# Mutating a minibinder against small, acid-soluble spore protein N

The target is small, acid-soluble spore protein N from Bacillaceae.

Target sequence: MPYRKDKQQAFQAAEQAVAEATQAVGNIDSYPADAGAHIKRAEKEINEAEQQINKALTISSEHQHQQLDQYQQTIANLKQQLPNE

Starting binder sequence: SLEEARKRSIKRLVKILMPLIKNNPEAFKKAVLEVFGSENVGEELKEALNDITEESIVKLLMKKPDRKKAFTQMLFAKVAAQ

The two are predicted to dock like this:
């Protein structure tokens, strides 16, 4: 049975993972000579963030679900920014 | 050029974040104040706080590009804290 501490940790992990994925996608333009490697890194970060969001959705409160939905929209936007899905 | 690549990166980041920012304007304002309040960017900071647009935020981040990561992390943290 999840406790408040476990719910908060899962939510914070999802928030941090989305922030990392956002930064990785935002950086693909900063390294034009090595864009392929940065795109692959961004894809990995997006996958990690999706996993953390899905985990958080299983144990988080209804209030946190609203914020997790915004994180899912952010992830969908990140995927649309990447070439060659 | 490196400066053009940096500006493109910042523009992409802001475009990604803009829906989150518009849905959470108070969290955005808190994040901007926390990250930029001591960075000697008073005009750009005031502009971003008074007129939340892609242009005003890009202008602020271009003045202190090294704060881009801290701003992104703080924005998500303030959204989460609501």
């Amino acid at each position: 049975m999840p406790y408040r501490k476990d719910k908060q940790q899962a939510f914070q992990a999802a928030e941090q993972a989305v922030a990392e994925a956002t930064q990785a996608v935002g950086n693909i333009d900063s390294y034009p000579a090595d864009a392929g490697a940065h795109i692959k890194r961004a894809e990995k970060e997006i996958n990690e963030a999706e996993q953390q969001i899905n985990k958080a959705l299983t144990i988080s409160s209804e209030h946190q679900h609203q914020q997790l939905d915004q994180y899912q929209q952010t992830i969908a936007n990140l995927k649309q920014q990447l070439p060659n899905e | 050029s490196l400066e053009e690549a940096r500006k493109r990166s910042i523009k992409r980041l802001v475009k990604i974040l803009m829906p989150l920012i518009k849905n959470n304007p108070e969290a955005f304002k808190k994040a901007v104040l926390e990250v930029f309040g001591s960075e000697n960017v008073g005009e750009e900071l005031k502009e971003a706080l008074n007129d939340i647009t892609e242009e005003s935020i890009v202008k602020l981040l271009m003045k202190k590009p090294d704060r881009k990561k801290a701003f992104t992390q703080m924005l998500f943290a303030k959204v989460a804290a609501q």

All structures and binding outcomes described here come from computational prediction, not from measurement.

## 1. Mutant F76I/A77S

In helix 5 of the starting binder, our first working design, F76 rests against target E15, V18, A19, T22 and Y71, while A77 grazes target E15. Does F76I/A77S improve predicted binding?

Result: No, predicted binding declines sharply, and the working design stays. The mutant cannot be placed reliably on the target. Isoleucine probably cannot cover the broad patch beneath the phenylalanine ring, though A77S may share the blame.

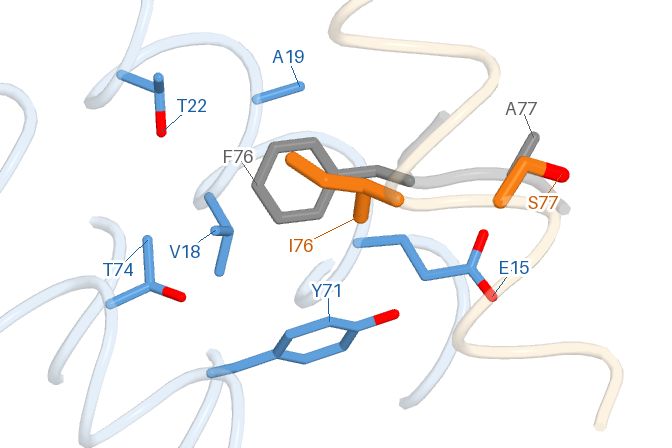
F76I/A77S beside target E15, V18, A19, T22 and Y71, with old side chains in gray, new ones in orange and target residues in blue. Dashes in these pictures mark polar contacts in a single prediction; some don't hold up in repeat predictions, and the text doesn't count them.

## 2. Mutant T72I/Q73K

Also in helix 5, binder T72 lies against target T22 and Q23, and binder Q73 only brushes target E15, E20 and Q23. Claim: T72I/Q73K is predicted to bind better than the working design. Agree or disagree?

Result: Agree, it is predicted to bind better, and both mutations enter the working design. I72 keeps the same partners, and K73 remains peripheral. Binder R12 and I16 lose touch with target V25, and binder K68 loses its hydrogen bond to target N27. The more hydrophobic isoleucine may suit the carbon atoms of target T22 and Q23, but neither mutation can be credited separately.

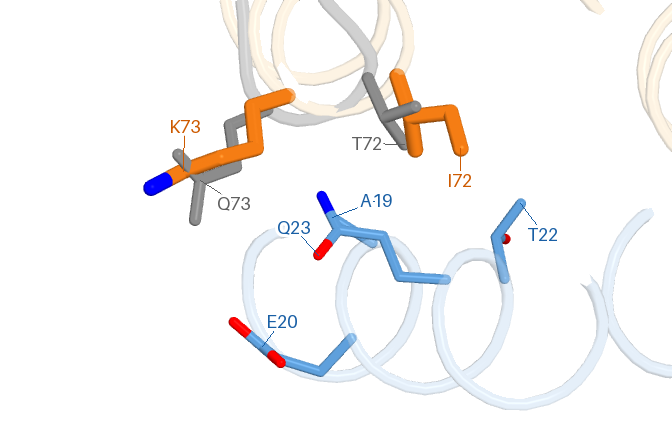
T72I/Q73K with target A19, E20, T22 and Q23.

## 3. Mutant R12N/I16H

In helix 1, binder R12 forms a salt bridge with target D29 and lies along target Q81, hydrogen bonding to its backbone. Binder I16 nestles against target N77, L78 and Q81, and its backbone hydrogen bonds to N77. True or false: R12N/I16H raises predicted affinity?

Result: False; predicted affinity falls steeply, and neither mutation is kept. No dependable bound arrangement emerges. Asparagine lacks arginine's reach and charge, and histidine is more polar than isoleucine, so either could undermine this end of the interface.

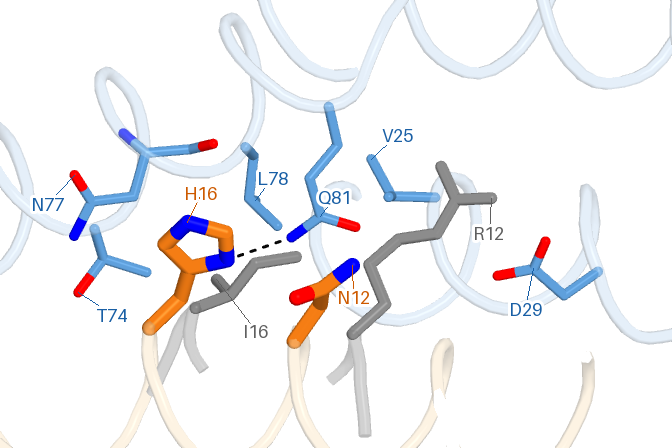
R12N/I16H with target V25, D29, N77, L78 and Q81.

## 4. Mutant I16R

Here binder I16, which sits against target N77, L78 and Q81, changes alone. Which tag fits the predicted binding of I16R: better, worse or tie?

Result: Worse, by a wide predicted margin, so I16 stays. The binder's position on the target becomes uncertain. A long, charged side chain probably fits poorly beside the hydrophobic target L78, where it would have to give up water without an obvious charge partner.

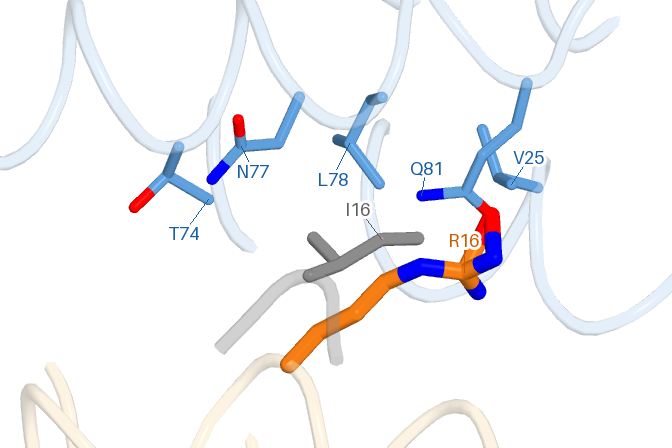
I16R with target V25, T74, N77, L78 and Q81.

## 5. Mutant F76L

The ring of binder F76 spans target E15, V18, A19, T22 and Y71. How does predicted binding shift, if at all, with F76L?

Result: It shifts far downward in the prediction, and F76 is retained. L76 reaches most of the same patch and makes a backbone hydrogen bond to target Y71, but misses target T22. Other contacts rearrange: binder I72 trades target Q23 for A19, and binder K69 loses its backbone hydrogen bond to target Q23. Hydrophobicity alone seems insufficient here; the size and flat face of the ring probably matter.

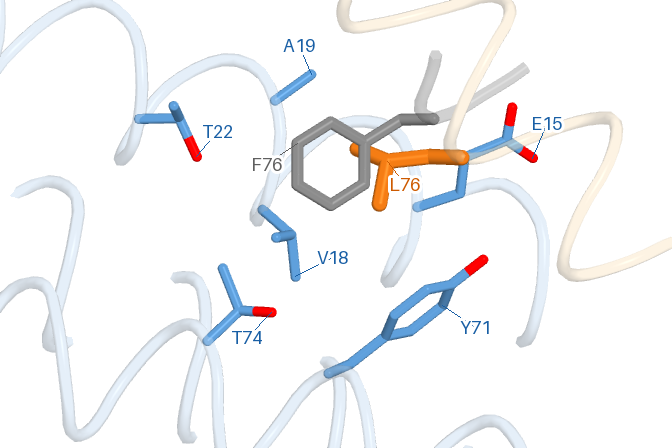
F76L with target E15, V18, A19, T22 and Y71.

## 6. Mutant K15L/K73I

Binder K15, in helix 1, just reaches target Q81, and binder K73 skims target E15 and Q23. If the binder carried K15L/K73I, would it be expected to hold the target more firmly?

Result: No, it is expected to hold about as firmly as before, and the working design stands. Both new side chains remain at the fringe, while binder K69 loses its backbone hydrogen bond to target Q23. Extra hydrophobic surface probably earns little where the target hardly covers it.

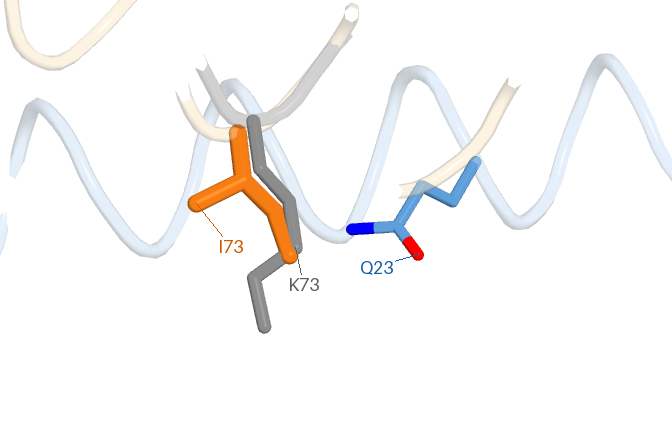
K73I with target Q23.

## 7. Mutant R8N/N24H

Binder R8, in helix 1, makes only glancing contact with target D29, while binder N24 hydrogen bonds from a loop to target Q70. Compared with the working design, does R8N/N24H improve predicted binding?

Result: No, predicted binding declines greatly, and the pair is dropped. The modelled complex is too uncertain to show contacts. Histidine may not reproduce the hydrogen bond geometry of asparagine, and removing R8 may weaken attraction to the acidic target D29. These possibilities cannot be separated.

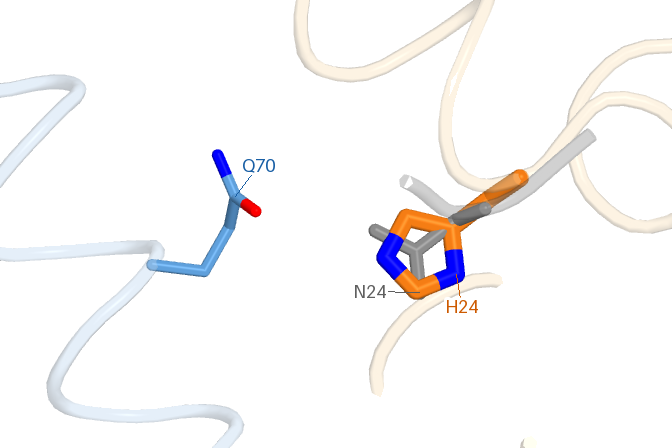
N24H with target Q70.

## 8. Mutant L13M/A80V

Binder L13, in helix 1, lightly contacts target T22, and binder A80, in helix 5, tucks against target F11 and E15. Claim: L13M/A80V is the better predicted binder. Agree or disagree?

Result: Disagree; it is predicted to bind far worse and is set aside. M13 reaches target T22, Q23 and G26, while V80 keeps target F11 and exchanges E15 for Y71. Binder K69 gains a salt bridge to target E20 but loses its backbone hydrogen bond to target Q23, and binder I72 also parts from that glutamine. The longer or bulkier side chains may push the helices out of their preferred fit, despite the new contacts.

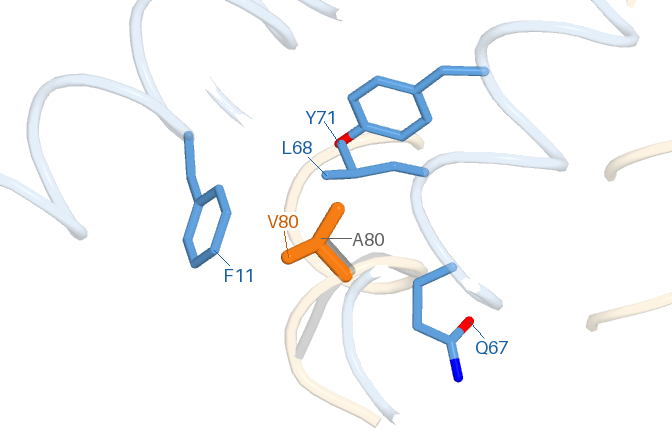
A80V with target F11, Q67, L68 and Y71, the old binder superimposed on the new pose.

## 9. Mutant N23Q/K69E

Binder N23, at the end of helix 1, scarcely reaches target Q70. Binder K69, in helix 5, leans on target Q23 and makes a backbone hydrogen bond to it. True or false: N23Q/K69E boosts predicted affinity?

Result: True, predicted affinity goes up, and both mutations are carried forward. Binder Q23 now settles against target Q70, plausibly because glutamine is one carbon longer. E69 preserves the lysine's contacts, which leaves any effect of the charge reversal unexplained. The gain belongs to the pair.

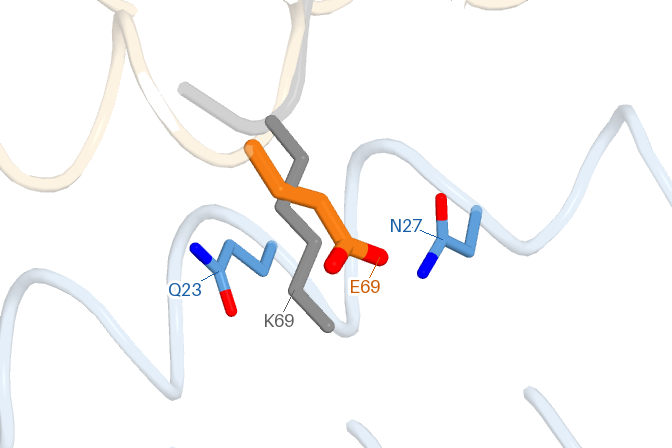
K69E with target Q23 and N27.

## 10. Mutant F76I

Binder F76 still covers target E15, V18, A19, T22 and Y71, and this time binder A77 is unchanged. Is F76I predicted to be better, worse or a tie?

Result: Worse, with a large predicted loss, so the working design keeps F76. Like leucine, I76 gains a backbone hydrogen bond to target Y71 but loses target T22. Binder E69 also loses its backbone hydrogen bond to target Q23. The similar behavior of both aliphatic replacements suggests that this patch needs the broader aromatic ring.

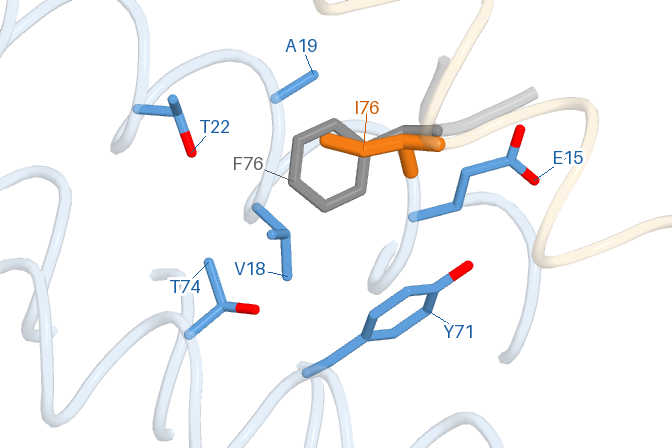
F76I with target E15, V18, A19, T22 and Y71.

## 11. Mutant L13F/I16V

Binder L13 grazes target T22. Binder I16 rests on target L78 and Q81, with a backbone hydrogen bond to target N77. Which way, if any, does L13F/I16V shift computed binding?

Result: Computed binding shifts strongly downward, and neither mutation is adopted. F13 still only grazes target T22, while V16 keeps target L78 and Q81 but loses the bond to N77. Binder S9 and R12 gain hydrogen bonds, yet binder F76 loses target T22. A ring at position 13 may disturb the nearby fit, or valine may be too small for its site.

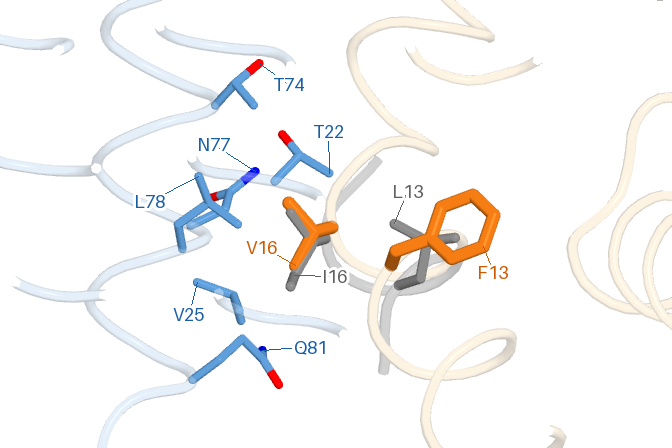
L13F/I16V with target T22, N77, L78 and Q81.

## 12. Mutant N24D/E69R

Binder N24 hydrogen bonds to target Q70, and binder E69 lies against target Q23, bonding to it through the backbone. With N24D/E69R, would the binder be predicted to grip more firmly?

Result: No, much less firmly in the prediction, and the working design is unchanged. No trustworthy placement is found. Aspartate lacks the hydrogen bond donor of asparagine's side chain, which target Q70 may need, and arginine may be too bulky at position 69. Either or both could be responsible.

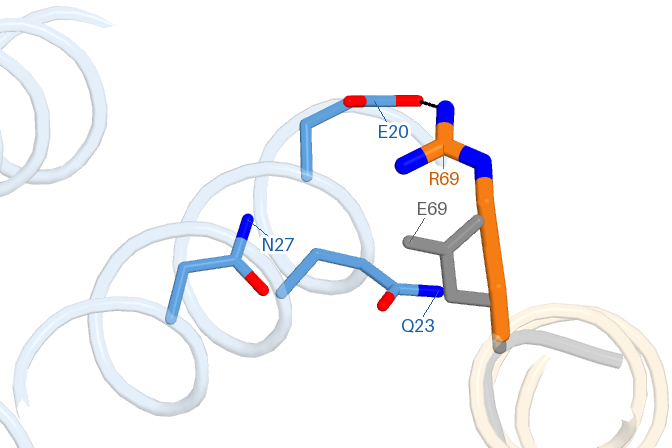
E69R with target E20, Q23 and N27.

## 13. Mutant E69D

Binder E69 touches target Q23 and makes a backbone hydrogen bond to it. Aspartate has the same charge and is one carbon shorter. Does E69D improve predicted binding?

Result: Yes, predicted binding improves, and D69 joins the working design. It keeps the interactions with target Q23 and adds a hydrogen bond to target N27. The shorter side chain probably holds its carboxylate at a better distance from that amide.

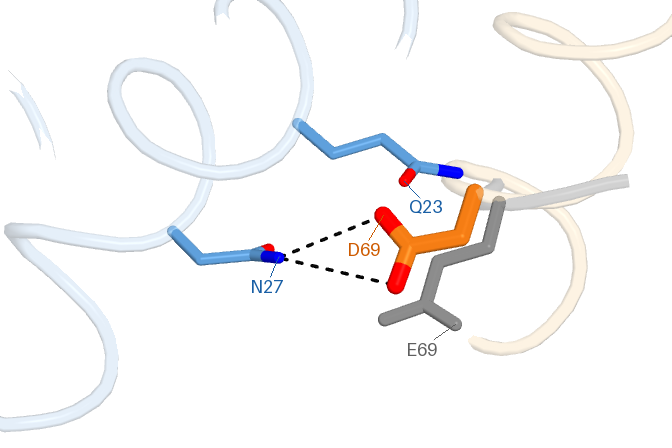
E69D with target Q23 and N27.

## 14. Mutant E26D

Binder E26 sits in helix 2 and has no lasting contact with the target. Claim: E26D is predicted to bind better than the working design. Agree or disagree?

Result: Disagree; predicted binding is about equal, and E26 stays. D26 does not engage the target either, which is probably why shortening this side chain makes little difference.

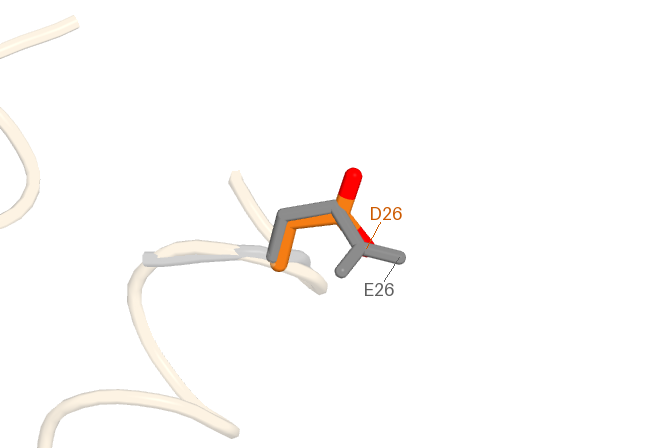
E26D, with no target residue near enough to be drawn.

## 15. Mutant G37K/A77S

Binder G37 lies in a loop without a regular partner on the target, and binder A77 brushes target E15. True or false: G37K/A77S increases predicted affinity?

Result: False; predicted affinity goes down, and the pair is discarded. Neither new residue gains a contact. However, binder F76 trades target E15 for T74, binder V79 meets target Y71, and binder K68 loses a hydrogen bond to target N27. Serine favors helices less than alanine does, and replacing glycine can strain a loop, so the effect may be indirect.

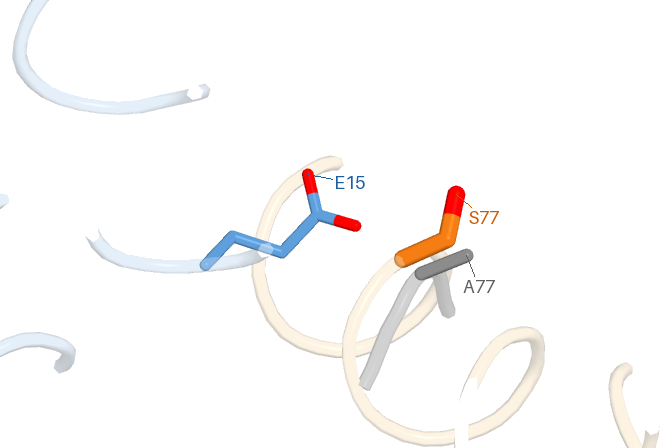
A77S with target E15.

## 16. Mutant S9T/A77T

Binder S9, in helix 1, hydrogen bonds to the backbone of target G26 and touches target D29. Binder A77 just reaches target E15. Which prediction fits S9T/A77T: better, worse or tie?

Result: Worse in predicted binding, so neither mutation is kept. T9 lies against target G26 but loses both the hydrogen bond and the contact with target D29. T77 stays marginal, and binder K73 loosens from target Q23. Threonine's extra methyl group may misalign the hydroxyl at position 9, or its branching may unsettle helix 5 at position 77.

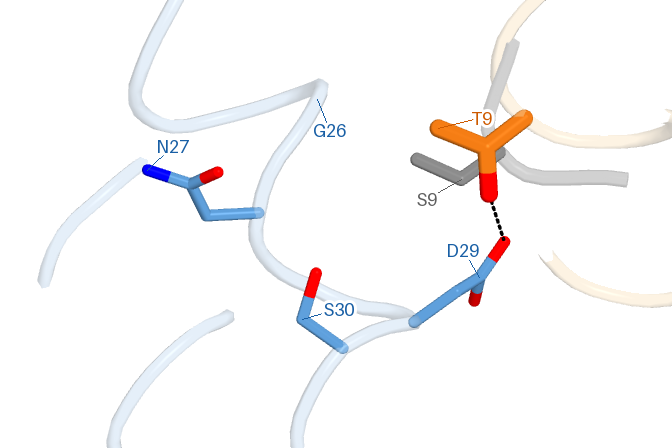
S9T with target G26, N27, D29 and S30.

## The final design

The best design is mutant 13, which carries N23Q/K69D/T72I/Q73K relative to the start. It is predicted to bind far better than the starting binder, and its interface is modelled with confidence.

Final binder sequence: SLEEARKRSIKRLVKILMPLIKQNPEAFKKAVLEVFGSENVGEELKEALNDITEESIVKLLMKKPDRKDAFIKMLFAKVAAQ

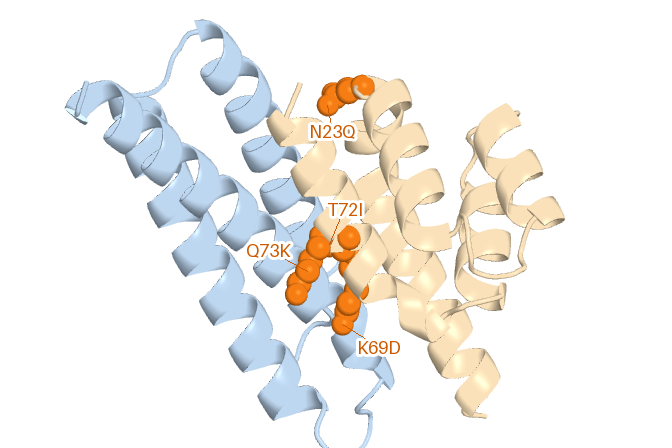
The whole final complex, with the target in pale blue, the binder in pale orange and side chains that differ from the start as orange spheres.

## What this target wants from a binder

The predictions favor an interface carried by binder helices 1 and 5. In helix 5, they favor aromatic F76 across target E15, V18, A19, T22 and Y71, and short, acidic D69 within hydrogen bonding reach of target N27. Hydrophobic I72 against target T22 and Q23, and small A80 against target F11, also appear suitable, though the evidence comes from paired mutations.

In helix 1, the predictions favor nonpolar I16 beside target L78. Paired mutations also support well-placed polar groups along this helix and the following loop: binder S9 at the backbone of target G26, positive R12 opposite target D29, and the amides of binder Q23 and N24 at target Q70.

The predictions most clearly disfavor leucine or isoleucine at binder position 76 and arginine at 16. Pairs that enlarge binder residues 13 or 80, replace N24, or put serine or threonine at 77 also fare poorly. Hydrophobic replacements at the fringe positions 15 and 73 bring no predicted gain, and new contacts that come at the cost of the existing fit are best avoided.